Q: A tryptophan sits on one of the target's helices, in a site that also takes in strands and loops. The target is a MobA/MobL domain-containing protein from Acetobacter, possibly just one domain of it, and the design is a 75-residue minibinder.

Target: MIVKESRIKTRSGAGALSRHVLHGAKNEAIRVLAGSDWLMRDHMREARREGLTYGLRHIAFNPAQAMSDAQLAEFADHLCQELKADLSHITLIIHQKDGLTHGHLLLPEWQGDHVLSSRFSWMRLEKVARLEELRLGHALVPGRHDKAIANALHKQGYHHEAEQIA

Starting binder: DITIEEAIEVAELIYEFLERNPFRANAKMRLLFRLKNGKIIYVRAYVRYDDNDRLYAVVYFDDDGRFYIIIKLRR

The two are predicted to dock like this:
């Protein structure tokens, strides 16, 4: 699974992002598993009120193998736990074309009492992706941070998982 | 099936969600809640105003609409 992160500027609003993720390409099947256009726009209004430069965090992911809606929701929960984001305030949109799945997770930068951190977030996202592949029995996708992830998992006591990633 | 204890926990989470997101018009969305035991509850929420301009939500736990709760905000 490949995972990519970007931040959406508050002044840009949610309109272009919403059109991109909710109305996609002509031949894509689109499912909304959580959230809505309404919720994304509300999160941008919250960020504007808080004076934040960025209003939404966008996480795109491409599972290499099929995932059920329950598995997609559990993956989103694991991403939220890693990023200290509230699961109840996500927008999760799934695009499917020709058997390929592209997931879009949108998180408010303002969590009500803190702003999401970007420190080492790409390594942290790769860690969540590798652990999810192991949990699901999917093929591991090699990543730039695999050695660092394996070392972090050893320190956390997850020795079997670390050995499989390394 | 959702237990009574799980439904109470979801009701508390939905109440907090509605207080943070003061909707100005009717809205329809899907929400995910992670319970204390790690279970993820998937709901459909329909947010509306009653005849007294009070915000409330009808929250369905199933696709058939047989299991639901109503959450009314207090100001």
């Amino acid at each position: 699974m490949i995972v990519k992160e970007s931040r959406i500027k508050t002044r840009s609003g949610a309109g272009a992002l919403s059109r991109h993720v909710l109305h996609g390409a002509k031949n894509e099947a689109i499912r909304v598993l959580a959230g809505s256009d309404w919720l994304m726009r509300d999160h941008m209004r919250e960020a504007r009120r808080e004076g934040l430069t960025y209003g939404l965090r966008h996480i795109a992911f491409n599972p290499a193998q099929a995932m059920s809606d329950a598995q997609l929701a559990e993956f989103a929960d694991h991403l939220c736990q890693e990023l200290k984001a509230d699961l109840s305030h996500i927008t999760l949109i799934i695009h499917q074309k020709d058997g390929l799945t592209h997931g879009h997770l949108l998180l408010p930068e303002w969590q009500g009492d803190h702003v999401l951190s970007s420190r080492f977030s790409w390594m942290r996202l790769e860690k969540v992706a590798r652990l999810e592949e192991l949990r699901l029995g999917h093929a591991l996708v090699p990543g730039r941070h695999d050695k660092a992830i394996a070392n972090a998992l050893h320190k956390q006591g997850y020795h079997h998982e670390a050995e499989q990633i390394a | 099936d959702i237990t009574i204890e799980e439904a109470i926990e979801v009701a508390e989470l939905i109440y907090e969600f509605l207080e943070r997101n003061p909707f100005r018009a009717n809205a329809k969305m899907r929400l995910l809640f992670r319970l204390k035991n790690g279970k993820i509850i998937y709901v459909r929420a329909y947010v509306r105003y009653d005849d007294n301009d009070r915000l409330y939500a009808v929250v369905y736990f199933d696709d058939d609409g047989r299991f639901y709760i109503i959450i009314k905000l207090r100001r």

What kind of evidence is there?

A: Every structure and every change in binding here is computed, not measured. Each mutant is compared with the parent sequence, meaning the best design up to that point.

Q: What does N21H do, in the loop after the binder's first helix?

A: It outperforms the starting design in silico. Asn21 hydrogen-bonds to the target's His89. Histidine keeps that bond, adds one to the target's Asp42, and lies against Trp38 and Leu39. Its ring can both pack and hydrogen-bond, which probably suits this partly polar, partly greasy patch. The binder's Arg20 and Ala27 give up some contacts, but N21H is carried forward.

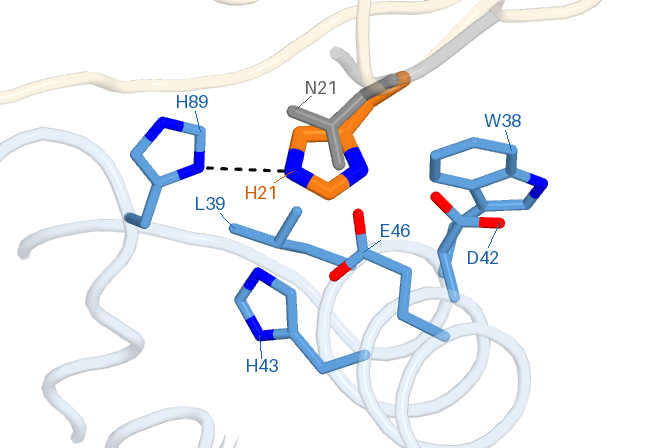
N21H near the target's Trp38, Leu39, Asp42 and His89, with the old side chain gray, the new one orange and target residues blue. The close-ups each come from a single predicted structure, whose polar contacts are dashed; the discussion ignores those that don't recur across predictions.

Q: And R24P, further along that loop?

A: In silico, this mutant outperforms the parent sequence. Arg24 has no lasting contact with the target, whereas proline rests on its Trp38. The binder's Pro22 also meets Trp38 as His21 leaves it, and Phe23 reaches the target's Leu39. Proline packs well on aromatic rings and may also steady the loop. R24P is kept.

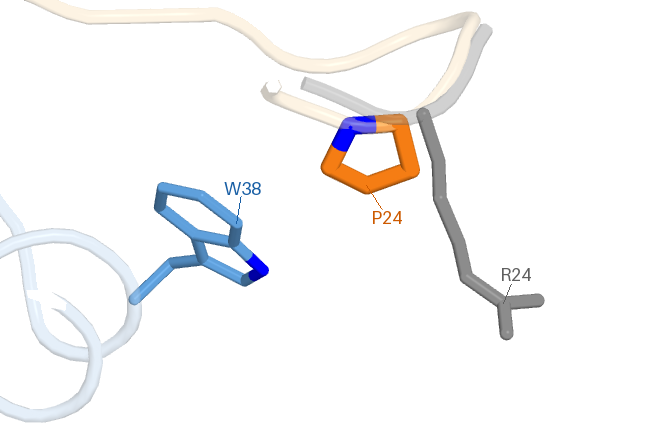
R24P beside the target's Trp38.

Q: What if that proline becomes alanine, P24A?

A: The mutant underperforms in silico. Alanine still touches the target's Trp38, but the binder's Pro22 and Phe23 lose their hold on it, and Phe23 also leaves Leu39. His21 and Met29 of the binder meet the tryptophan instead. A lone methyl group may be too little to maintain the loop's fit.

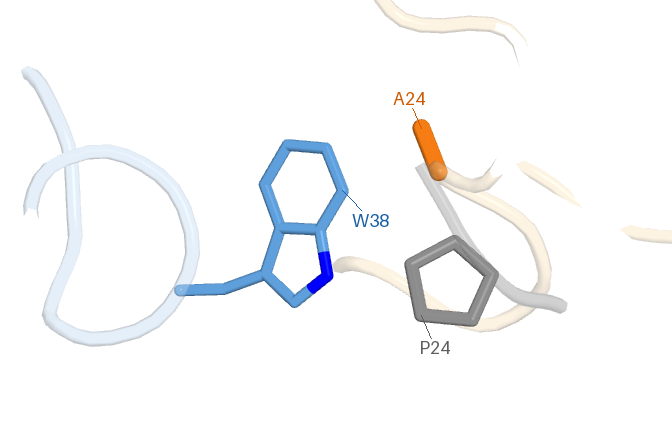
P24A and the target's Trp38, with the old binder laid onto the new pose.

Q: How does R20N fare, in the first helix?

A: It underperforms in silico by a wide margin. Arg20 forms a salt bridge with the target's Glu46, packs against His89 and hydrogen-bonds to the backbone of Trp110 and Gln111. Asparagine, short and neutral, holds none of these, and the binder's Phe17, His21 and Pro22 lose contacts too.

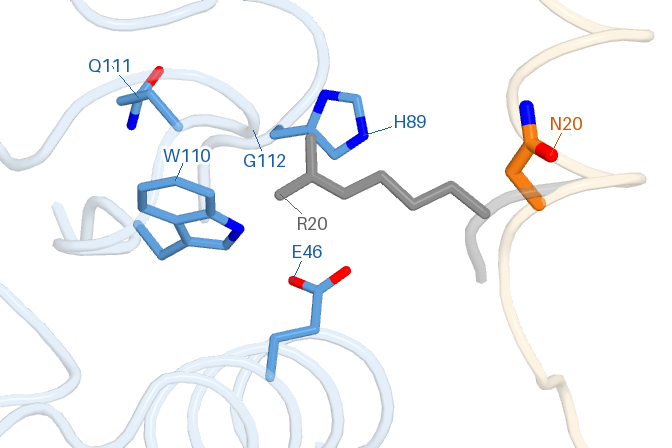
R20N with the target's Glu46, His89, Trp110 and Gln111.

Q: What about P22D, back in the loop?

A: This replacement underperforms the parent sequence in silico. Pro22 lies against the target's Trp38, which aspartate only grazes, and the binder's Phe23 comes off Leu39. A negative charge is probably a poor substitute for a nonpolar ring here, especially near the target's Asp42.

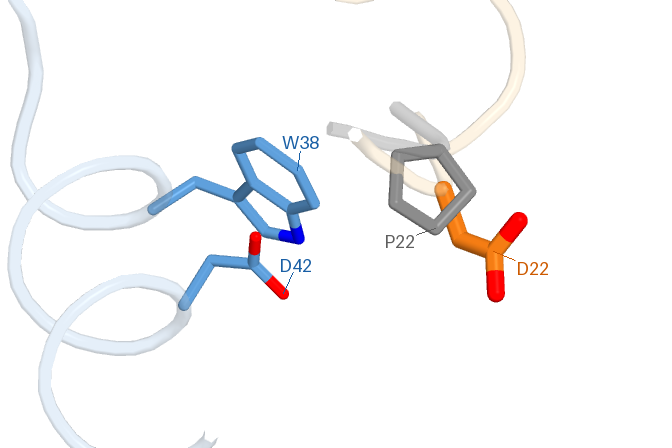
P22D near the target's Trp38 and Asp42.

Q: What happens with R20H?

A: It underperforms in silico. Histidine packs against the target's Glu46 and hydrogen-bonds to it, but arginine's salt bridge, His89 contact and bonds to the Trp110 and Gln111 backbone are gone. Keeping some hold on Glu46 may explain why it costs less than asparagine.

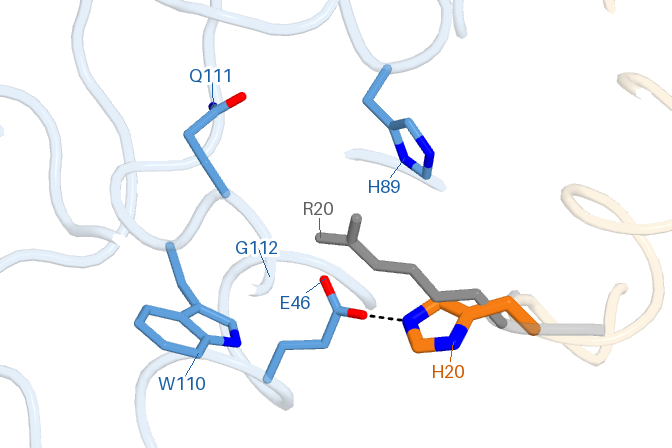
R20H with the target's Glu46, His89, Trp110 and Gln111.

Q: And methionine in the loop, P24M?

A: It matches the parent sequence in silico, so proline stays. Methionine also covers the target's Trp38, although the binder's Pro22 and Phe23 lose that contact, as they do with alanine. Its larger nonpolar surface may make up the difference, which suggests that proline's rigidity is not essential.

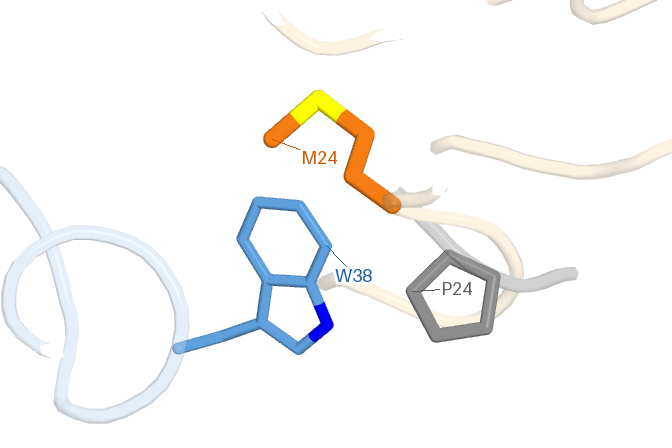
P24M beside the target's Trp38.

Q: What does R34Q do, on the binder's first strand?

A: In silico, it underperforms. The binder's Arg34 forms a salt bridge with the target's Asp77 and packs against both Asp77 and Gln81. Glutamine offers only a hydrogen bond to Asp77. Charge and reach both seem to be useful along this helix.

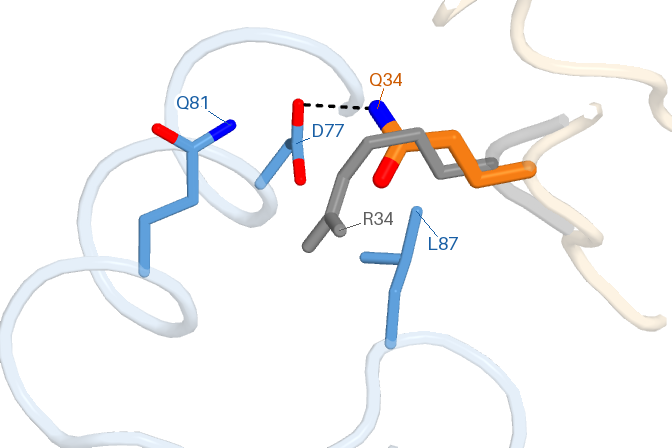
R34Q with the target's Asp77, Gln81 and Leu87.

Q: How about R20T?

A: The mutant underperforms in silico. Threonine merely brushes the target's Asp42 and Glu46, leaving arginine's salt bridge and backbone hydrogen bonds unreplaced. Asparagine, histidine and threonine all point to a need for a long, positive side chain, though the contacts don't clearly explain why threonine costs less than asparagine.

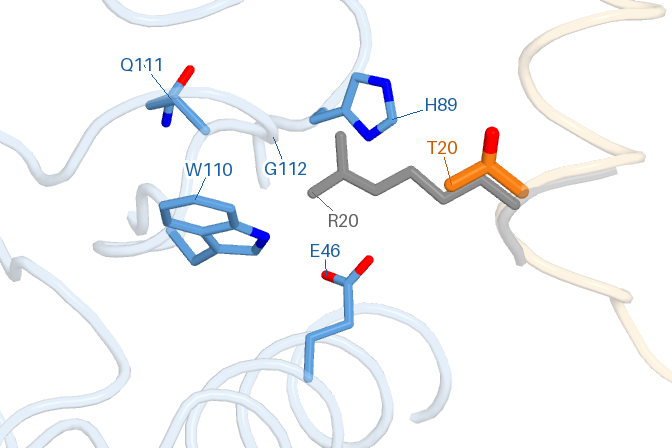
R20T with the target's Glu46, His89, Trp110 and Gln111.

Q: What comes of I40S, on the second strand?

A: It underperforms heavily in silico. Ile40 nestles against the target's Glu74, Asp77 and Leu87, while serine hardly reaches Asp77. The binder's Leu32 also loses the target's Ala34. Despite the acidic neighbours, this spot seems to need nonpolar bulk to cover Leu87 and the carbon stems of those acids.

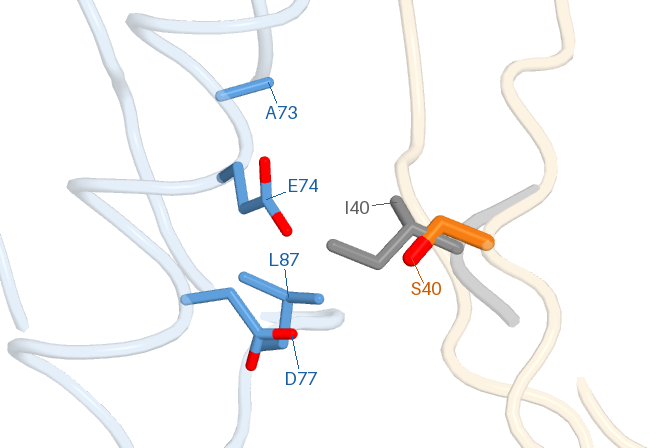
I40S with the target's Glu74, Asp77 and Leu87.

Q: And L32Y, on the first strand?

A: It is level with the parent sequence in silico. The binder's Leu32 packs against the target's Ala34, Ala73 and Leu87. Tyrosine keeps these and adds the target's Leu33, while the binder's Arg34 loses its packing on Asp77. There is apparently room for a ring but no net benefit, and leucine stays.

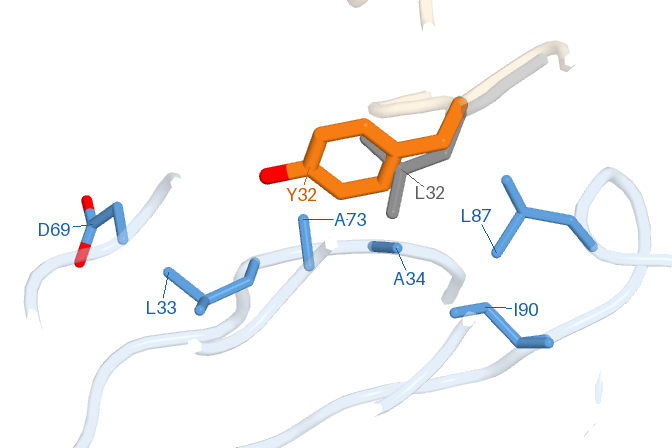
L32Y among the target's Leu33, Ala34, Ala73 and Leu87.

Q: What about its neighbour, with L31D?

A: That mutant underperforms in silico. Leu31 only skims the target's Ser88, and aspartate only skims Gly35 and Ser88, so the contacts don't explain the result. Aspartate is generally a poor strand former, so the cost might lie in the binder's own fold.

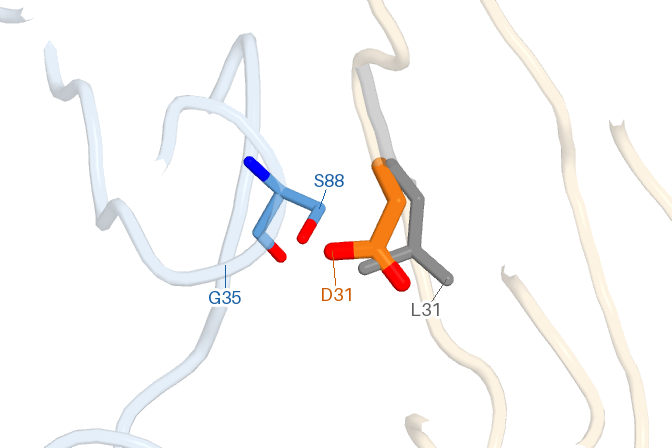
L31D near the target's Gly35 and Ser88.

Q: How does I40P compare?

A: It underperforms the parent sequence in silico. Proline makes no steady contact where isoleucine meets the target's Glu74, Asp77 and Leu87, and the binder's Leu32 and Arg34 each lose some packing. As with serine, the likely problem is a side chain too short to fill the space.

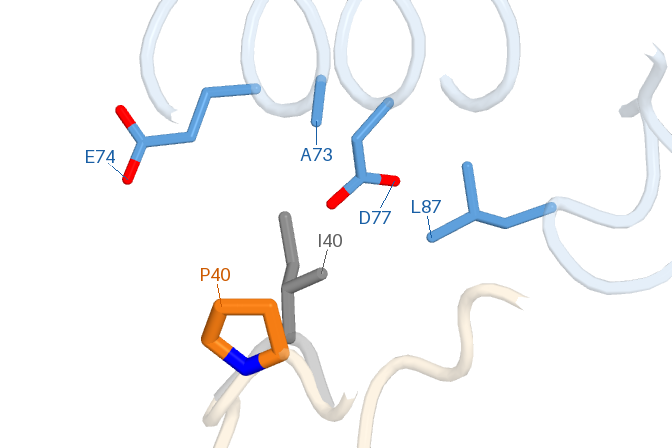
I40P with the target's Glu74, Asp77 and Leu87.

Q: What does R30P do, in the first strand?

A: It outperforms the parent sequence in silico. Arg30 packs against the target's Leu33 and makes a backbone-to-backbone hydrogen bond with Gly35. Proline keeps both and extends the packing to the target's Val32 and Ala34. The binder's Met29 settles against Gly35 and Ser36, and His21 returns to Trp38, though Pro22 leaves it and Phe23 leaves Leu39. A compact nonpolar ring plausibly suits this hydrophobic strand, and its carbonyl can still accept a hydrogen bond. R30P is carried forward.

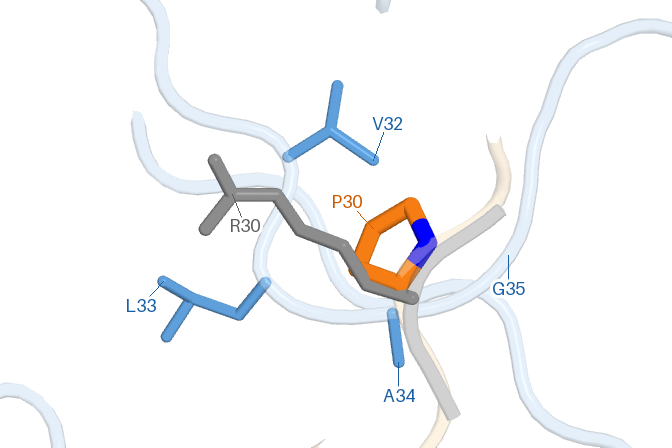
R30P along the target's Val32, Leu33, Ala34 and Gly35.

Q: What happens with L32A?

A: In silico, the mutant underperforms. Alanine retains the target's Leu87 but loses its Ala34 and Ala73. The binder's Tyr42 picks up Ala73, apparently without making up the loss. Since tyrosine is tolerated, the position seems to need at least a fairly large hydrophobic side chain.

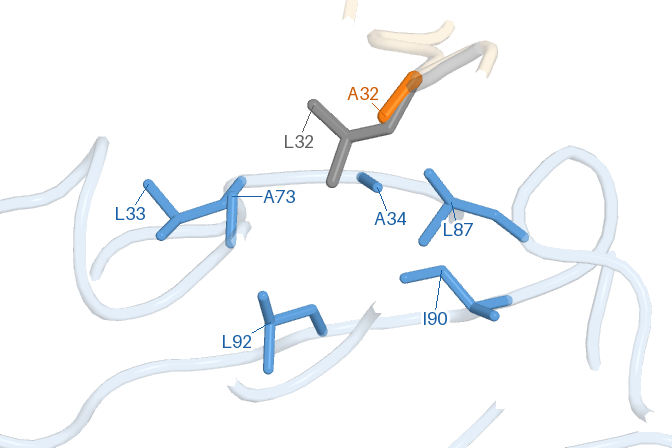
L32A among the target's Ala34, Ala73 and Leu87.

Q: And F23P, in the loop?

A: It performs about the same in silico and is not kept. Phenylalanine and proline both lie against the target's Trp38, although with proline the binder's Met29 loses Gly35 and Leu39. An aromatic ring does not appear necessary here.

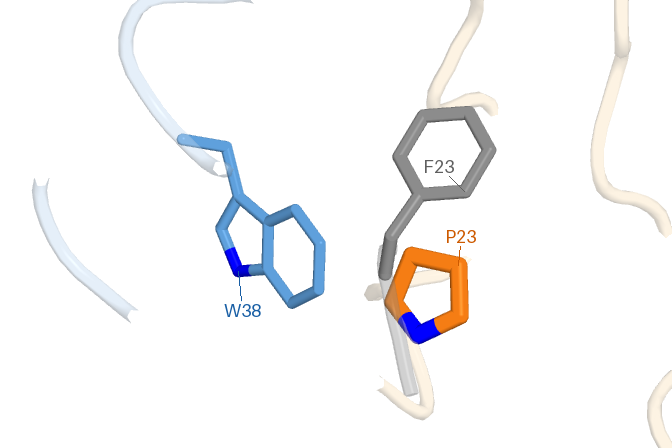
F23P beside the target's Trp38.

Q: What about E16R, in the first helix?

A: It ties with the parent sequence in silico, so glutamate stays. Neither side chain makes steady contact with the target, which probably explains why reversing the charge matters so little.

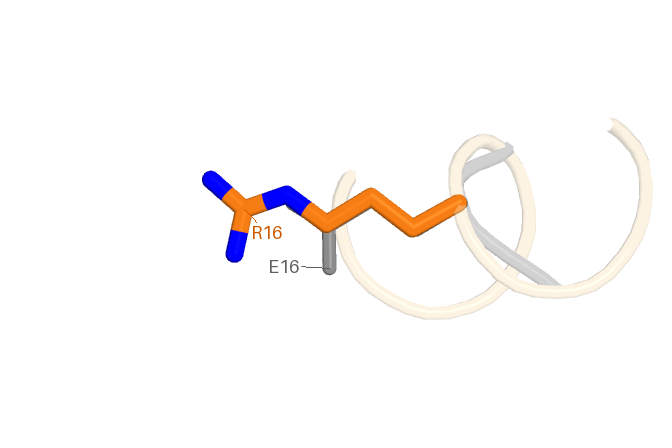
E16R, with no target residue close enough to be drawn.

Q: Which design comes out best overall?

A: The one carrying N21H/R24P/R30P. It outperforms the starting design in silico by a large margin, and its interface is predicted with confidence.

Final binder: DITIEEAIEVAELIYEFLERHPFPANAKMPLLFRLKNGKIIYVRAYVRYDDNDRLYAVVYFDDDGRFYIIIKLRR

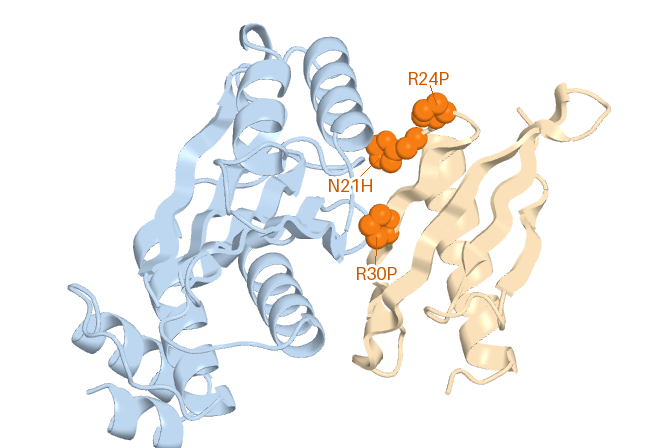
The whole final complex, with the target pale blue, the binder pale orange and the side chains that differ from the start as orange spheres.

Q: So what does this target want from a binder?

A: The predictions favor long positive side chains facing its acids: the binder's Arg20 reaching Glu46 and the Trp110 and Gln111 backbone, and the binder's Arg34 pairing with Asp77. They favor histidine at binder position 21, bridging the target's Asp42 and His89, and nonpolar loop residues around its Trp38, with proline or methionine at 24 and phenylalanine or proline at 23.

On the binder's strands, they favor proline at 30 against the target's Val32 to Gly35, leucine or tyrosine at 32, and isoleucine at 40, the latter two positions both covering the target's Leu87. The binder's Phe17, Met29 and Phe33 also pack at the interface, but their worth is untested.

The replacements to avoid are shorter, neutral ones at binder positions 20 and 34, alanine at 24 or 32, serine or proline at 40, and aspartate at 22 or 31. The largest predicted losses in binding come from giving up Arg20 for asparagine and Ile40 for serine.